A binder for this site on the DUF1949 domain-containing protein of Catenovulum sediminis has to meet two kinds of chemistry at once. The target's helices present leucine, alanine and tryptophan side chains right beside serines, glutamines and loop backbone, so covering the nonpolar surface risks burying polar groups without a hydrogen-bond partner. The starting design is a 70-residue minibinder of three helices. All structures and changes in binding described here come from computational prediction, and none is measured.

Target sequence: MQRFFSSLFELDIFTRSLDSLNSNQTCQHCACSNSWVSHGFIYRQSGLKVGKRILCANRYGKSGCGRTLALYLSDFIPNRHYSFSVIWAFVLSLLQGSTVEQAYYSAIGHGHFSHRQAYRWLSALYAQLGLFRSWLARLNLNLLDTGYLNFRSTRLAVLLSTLASFAQRFTNISSIQAGLNCRFC

Starting binder sequence: GETVDQAISKLMAALVYAREILRTKDRRGYREIVRLYRRAIRLLEEEGREREAEAIERVKENFIERWERA

Computed backbone of the complex, before any changes:
Amino acid sequence: MQRFFSSLFELDIFTRSLDSLNSNQTCQHCACSNSWVSHGFIYRQSGLKVGKRILCANRYGKSGCGRTLALYLSDFIPNRHYSFSVIWAFVLSLLQGSTVEQAYYSAIGHGHFSHRQAYRWLSALYAQLGLFRSWLARLNLNLLDTGYLNFRSTRLAVLLSTLASFAQRFTNISSIQAGLNCRFC
Amino acid sequence: GETVDQAISKLMAALVYAREILRTKDRRGYREIVRLYRRAIRLLEEEGREREAEAIERVKENFIERWERA
Repeated sequence: MQRFFSSLFELDIFTRSLDSLNSNQTCQHCACSNSWVSHGFIYRQSGLKVGKRILCANRYGKSGCGRTLALYLSDFIPNRHYSFSVIWAFVLSLLQGSTVEQAYYSAIGHGHFSHRQAYRWLSALYAQLGLFRSWLARLNLNLLDTGYLNFRSTRLAVLLSTLASFAQRFTNISSIQAGLNCRFC
Repeated sequence: GETVDQAISKLMAALVYAREILRTKDRRGYREIVRLYRRAIRLLEEEGREREAEAIERVKENFIERWERA
């Protein structure tokens, strides 16, 4: 289980005290209330703090399920070695009509490595396309008319149109993970 | 003030039309996209996010080059 917050301030307010935490969150798995306890912090490999875990306690008088909830900053992509801004530079480059290779090298700033990682980035984004579409449907948003993007692959055009449609609804791109309540890619 | 996220959102919305702007030589659309790129870069630089600003700068320069060749 995981949840995303648009800012560290919002995350800190949400977790400031056990009473506040238990008032704001029931367990998604077991619906237990008043069971949340702190379970440590989440760090990048660099040592940078990017979130916190809380535990639905099943010990010491608590009747929770023992599952954890990971609370991330929304600009952090869990279990990925790349930053959110690198992915956005890649997406922006694709939107303006660059090739996948050009978009990759623009995002990373050098061309000495194979652009195979770009196809892994695309694969991760495609894996989330169903969630992106479901989210737009729940907001009663239509896809933008993106006939212009059809110069490329149909699947890529659908992905880019979907991502651009979030810009129509949201003024804060980093909030996409908070809105989806799942990893962006 | 405007945030980096807000600037990127506006830029993304405008880039949906980038290919059509290049195809039709729409100078007003071109100028607006370049303005939005510069705004996002400035905001990133003000926050000390230099690597990110450099990435967006490269994307902007590619767009300008494509305009000049179109």

Each round edits the working design, meaning the best binder so far, and is judged against it.

## Round 1: D5P/L11F/R58Q

The edits D5P/L11F/R58Q are predicted to be severely damaging. Beforehand, binder D5 rests against target N172, L11 grazes target L92, and R58 hydrogen-bonds to the backbone of target S106. The variant cannot be placed reliably on the target, so it offers no new contacts to interpret and no single edit can be blamed. The starting design is kept.

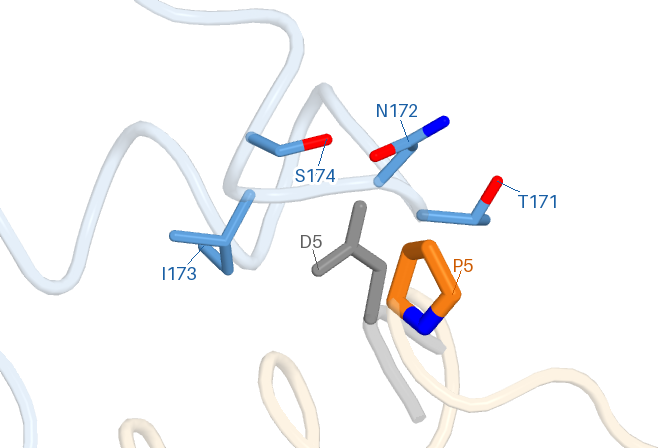
D5P laid onto the earlier pose near target T171 to S174, with the old side chain gray, the new one orange and target residues blue. Only one of the repeated predictions is pictured each time, with dashes for its possible hydrogen bonds; the discussion ignores those that don't recur across predictions.

## Round 2: L11D/L15Y/R19E

With L11D/L15Y/R19E, computed binding goes down sharply. In the working design, L15 lies against target L92, L95 and Q96, while R19 reaches target G97, Y148 and F151. The variant has no dependable bound arrangement. A carboxylate at position 11 near a target leucine, a bulkier ring at 15 and a reversed charge at 19 are all plausible causes, and none of the edits is kept.

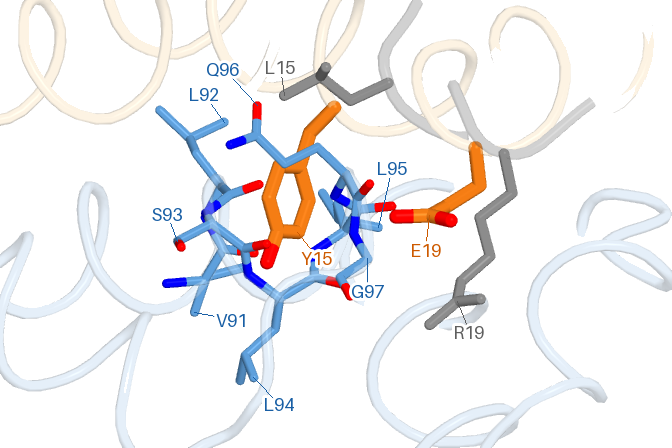
L15Y and R19E laid onto the earlier pose beside target V91 to G97.

## Round 3: A13L

A13L is predicted to be advantageous. The alanine, in helix 1, makes no lasting contact, whereas leucine reaches target A167. Binder S9 also gains a hydrogen bond to the backbone of target F170. The small target alanine probably leaves room for a longer nonpolar partner, which may help seat this part of the helix. A13L enters the working design.

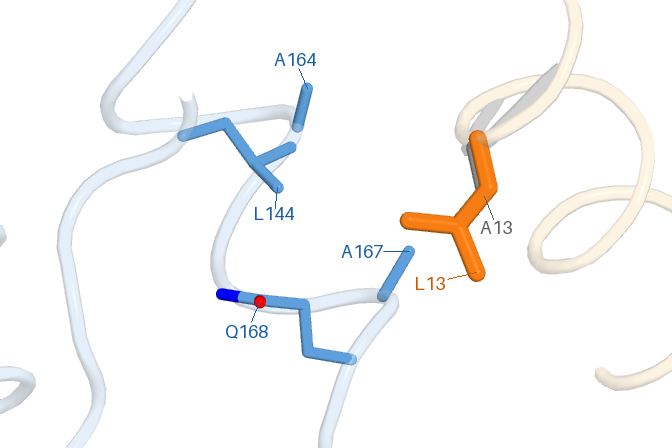
A13L with target L144, A164, A167 and Q168.

## Round 4: R49L

Computed binding goes down with R49L. The edit replaces a charged side chain with a nonpolar one in a binder loop, but neither touches the target consistently, so the contacts do not explain the loss. The working design keeps R49.

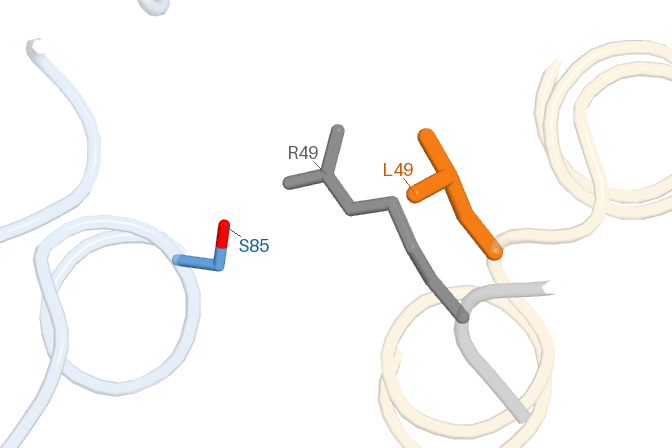
R49L with target S85.

## Round 5: D5G/I8Y/Y17L

D5G/I8Y/Y17L is predicted to be strongly damaging. All three edits lie in helix 1, where D5 now hydrogen-bonds to target S174, Y17 leans on target Y148, and I8 has no stable partner. No convincing complex emerges for the variant. Added bulk at position 8 or loss of the aromatic pairing at 17 might contribute, but the effects cannot be separated, and the set is dropped.

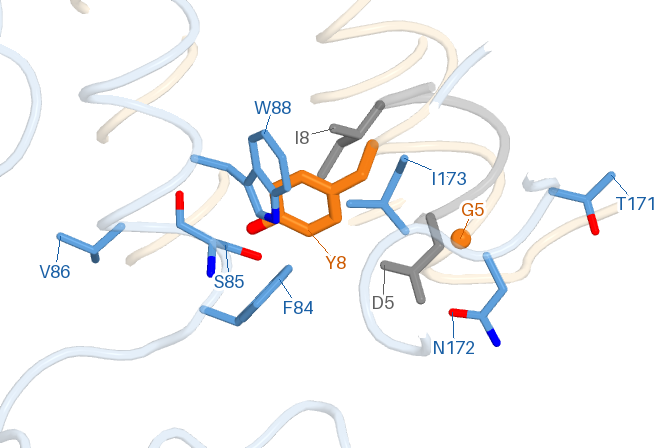
I8Y and D5G laid onto the earlier pose near target S85, W88, T171, N172 and I173.

## Round 6: M12Y/R58Y/V59L

After M12Y/R58Y/V59L, computed binding goes down steeply. Binder M12 ordinarily sits in a nonpolar pocket formed by target W88, L92, L95, L163 and A164. In helix 3, R58 bonds to the backbone of target S106 and A107, and V59 fits against target A89, L92 and S93. The variant's placement is too uncertain to show what replaces these contacts. Burying a tyrosine hydroxyl in the pocket could be costly, as could a change of shape at 59, but neither is tested alone. The working design stands.

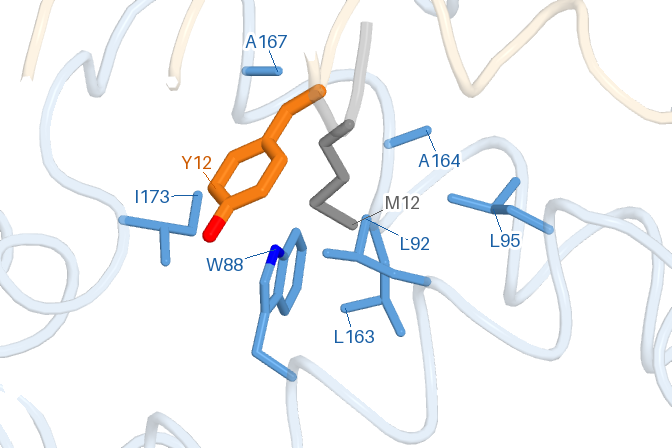
M12Y among target W88, L92, L95, L163, A164 and A167.

## Round 7: V16A

The single edit V16A is predicted to be damaging. This helix 1 valine only brushes target L95, L144, Y148, L149 and A164, and alanine no longer reaches L95 or L149. Elsewhere, binder Y17 loses target Y148, R58 loses its bond to target A107, and V59 leaves target A89. The spread of these losses suggests that even a lightly touching side chain can help set how the binder sits. V16 stays.

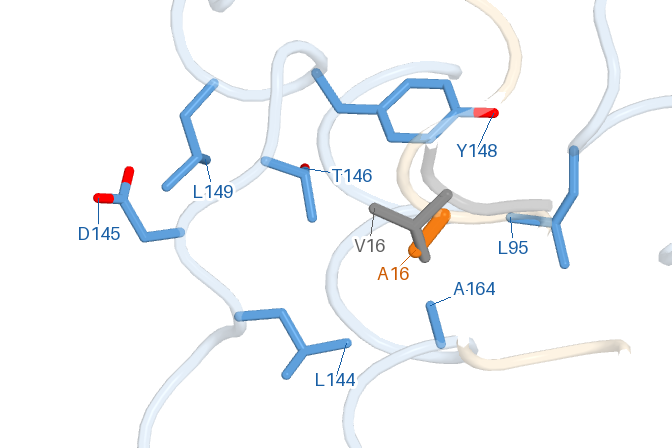
V16A with target L95, L144, T146, Y148, L149 and A164.

## Round 8: L15I/E20M/Y37L

Computed binding goes down by a wide margin with L15I/E20M/Y37L. Binder I15 still meets target L92 and L95 and adds Q96, while M20 lies against target Y148 as the glutamate does. In helix 2, however, leucine cannot replace the hydrogen bond from Y37 to target Q96. Helix 3 also loosens, as V59 loses target A89 and S93 and R58 loses its bond to target A107. The missing bond to Q96 is a reasonable suspect, though altered branching at 15 may also matter. None of the edits is retained.

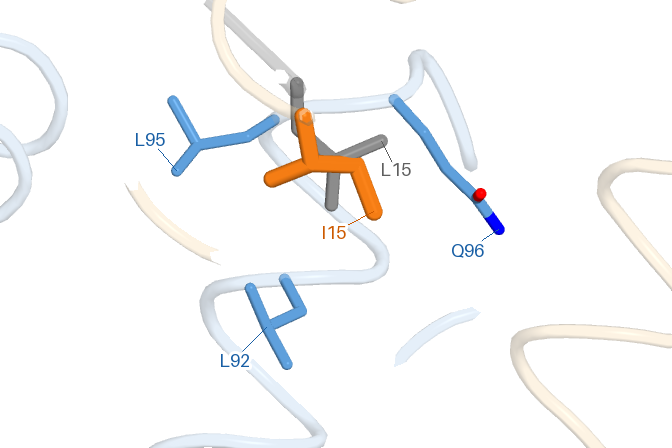
L15I against target L92, L95 and Q96.

## Round 9: L44Y/R49M/N62E

With L44Y/R49M/N62E, computed binding goes up. In helix 3, N62 hydrogen-bonds only to target S98, whereas the longer glutamate bonds to target S93, Q96, S98, Q102 and S106, whose hydroxyls and amides suit a carboxylate. Binder Y44 in helix 2 and M49 in the loop both come into light contact with target S85, where their predecessors have no regular partner. The change at 62 is the most visible, but that does not establish it as the source of the gain. All three edits join A13L in the working design.

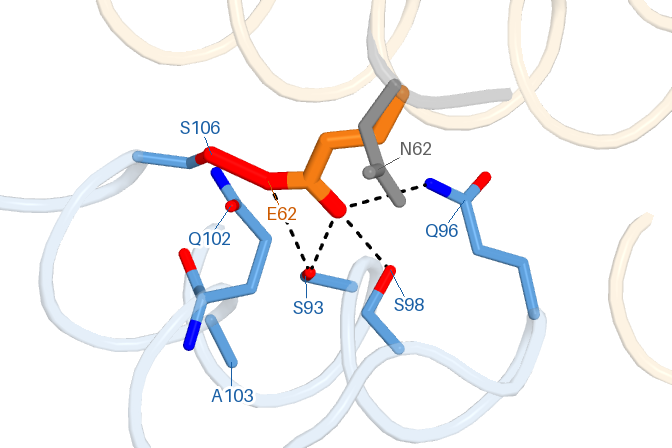
N62E among target S93, Q96, S98, Q102 and S106.

## Round 10: I8P/E20R/R51E

I8P/E20R/R51E is predicted to be tolerated, with no clear gain. Binder positions 20 and 51 make no persistent contact before or after, which may be why their charges can be reversed. Proline at 8 trades a glancing contact with target W88 for one with T171, staying near I173. Binder D5 and Q6 lose their hold on target T171, N172 and S174, suggesting that these particular contacts are dispensable. The working design is unchanged.

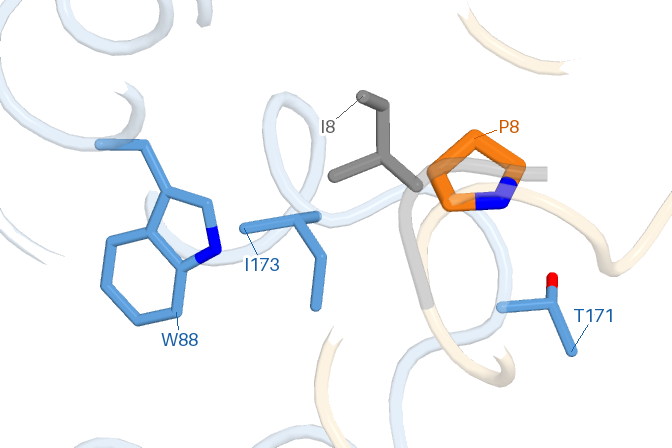
I8P near target W88, T171 and I173.

## Round 11: D5G/R58Y/V59I

Computed binding holds level with D5G/R58Y/V59I. Binder G5 gives up the aspartate's bond to target S174 but forms a main-chain bond with target I173, which binder I8 and S9 also engage. Y58 exchanges the arginine's hydrogen bond for packing against target Y105 and S106. I59, branched like valine, keeps the bond from its backbone to target Q96. Gains and losses appear to balance, and the edits are not adopted. D5G and R58Y are thus acceptable in this setting, which points suspicion toward their companions in rounds 5 and 6.

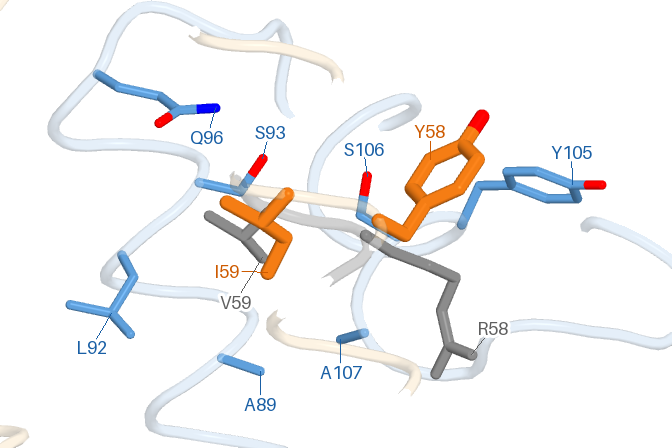
V59I and R58Y with target A89, S93, Q96, Y105 and S106.

## Round 12: L15E

L15E is predicted to be highly damaging. The binder's leucine covers target L92 and L95, and with glutamate in its place no trustworthy bound structure is found. The likely reason is that a carboxylate pressed against leucines sheds water without gaining a polar partner. Since the edit comes alone, the loss can be assigned to position 15, and the leucine is kept.

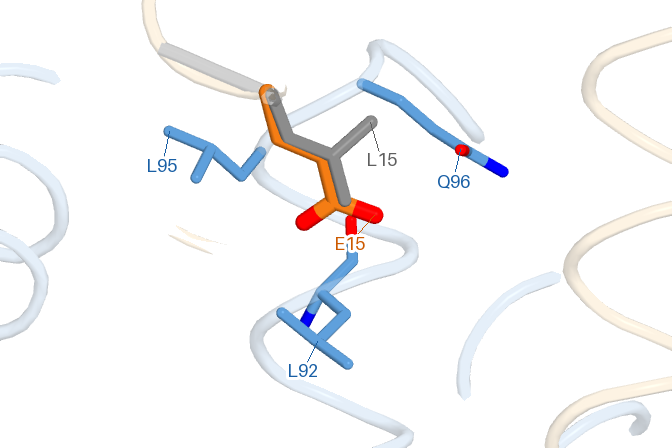
L15E beside target L92, L95 and Q96.

## Round 13: M12F

M12F leaves computed binding about the same. Phenylalanine keeps the methionine's contacts with target W88, L92, L95, L163, A164 and A167 and also reaches V91. The pocket therefore seems to accept a nonpolar ring without rewarding it. If tyrosine contributes to the loss in round 6, its hydroxyl is a likelier cause than its ring. M12 remains in the working design.

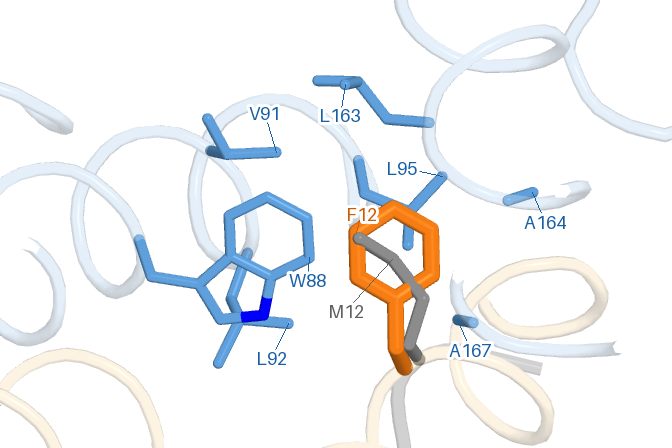
M12F among target W88, V91, L92, L95, L163, A164 and A167.

## Round 14: E20R

On its own, E20R is predicted to be tolerated. Neither side chain at this helix 1 position engages the target steadily, in agreement with round 10. The neighbouring binder R19 loses target G97 and its bond to the backbone of target N150, while I8 gains contact with target W88. With no net benefit, the edit is left out.

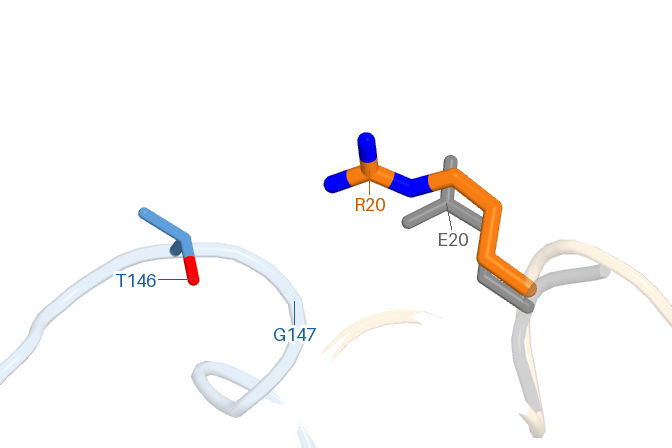
E20R near target T146 and G147.

## Round 15: Y37Q/E62L/R66M

Computed binding is essentially unchanged by Y37Q/E62L/R66M. Binder L62 loses the glutamate's hydrogen bonds but still rests on target Q102, and M66 stays against target G97 without the arginine's bond to its backbone. Q37 preserves the hydrogen bond to target Q96. The contrast with leucine in round 8 suggests that hydrogen bonding matters more than a ring at 37, although both rounds involve other edits. The working design stays as it is.

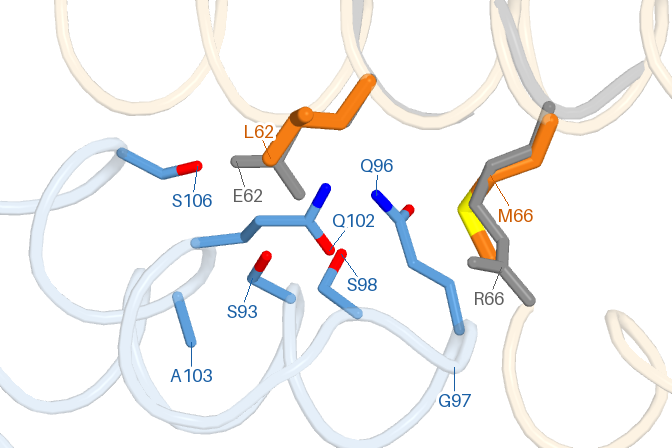
E62L and R66M with target S93, Q96, G97, S98, Q102 and S106.

## Round 16: E62L

E62L alone is predicted to be tolerated. Leucine again keeps the contact with target Q102 while forfeiting the hydrogen bonds, and binder R19 loses its contacts with target G97 and N150. The glutamate's network apparently gives little advantage over simple packing, perhaps because its bonds only repay the cost of removing a charge from water. The gain in round 9 therefore cannot be credited to those bonds, and the working design keeps E62.

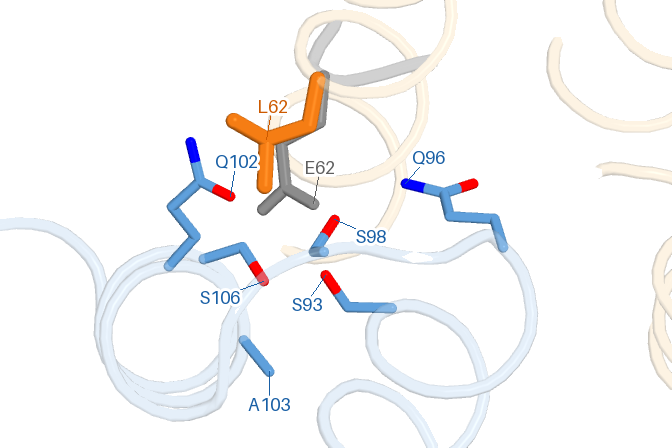
E62L among target S93, Q96, S98, Q102 and S106.

## The resulting design and what the target favors

The best design carries A13L/L44Y/R49M/N62E. Its predicted binding is far better than that of the starting design, and its interface is modelled with confidence.

Final binder sequence: GETVDQAISKLMLALVYAREILRTKDRRGYREIVRLYRRAIRLYEEEGMEREAEAIERVKEEFIERWERA

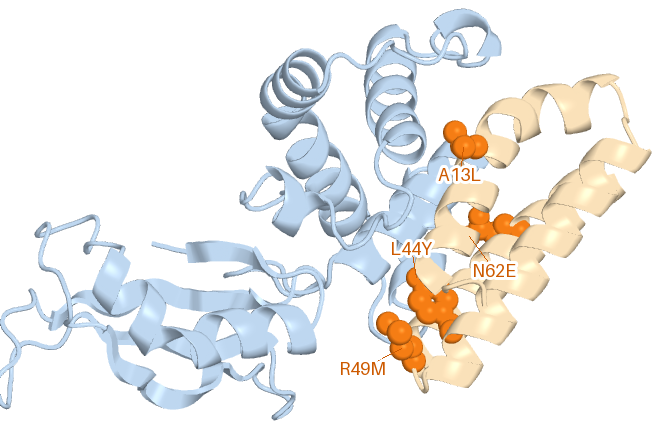
The final complex, with the target pale blue, the binder pale orange and the side chains changed by A13L/L44Y/R49M/N62E as orange spheres.

The predictions favor a nonpolar face on binder helix 1 against target W88, L92, L95, L163, A164 and A167. This means methionine or phenylalanine at 12, leucine at 13 and 15, and valine over alanine at 16. Beside that patch, they favor keeping target Q96 supplied with partners, including a hydrogen-bonding tyrosine or glutamine at binder position 37 and the backbone of a valine or isoleucine at 59, though this evidence comes from combined edits. Binder Y44, M49 and E62 are favored as a group, with leucine serving about equally well at 62.

Binder positions 5, 20, 51, 58 and 66 accept quite different side chains in at least some combinations. The changes to avoid, on these predictions, are a negative charge at 15 above all, trimming 13 or 16 to alanine, and the unexplained R49L. Less certainly, a polar group in the pocket around binder position 12 and a side chain unable to hydrogen-bond at 37 are also disfavored.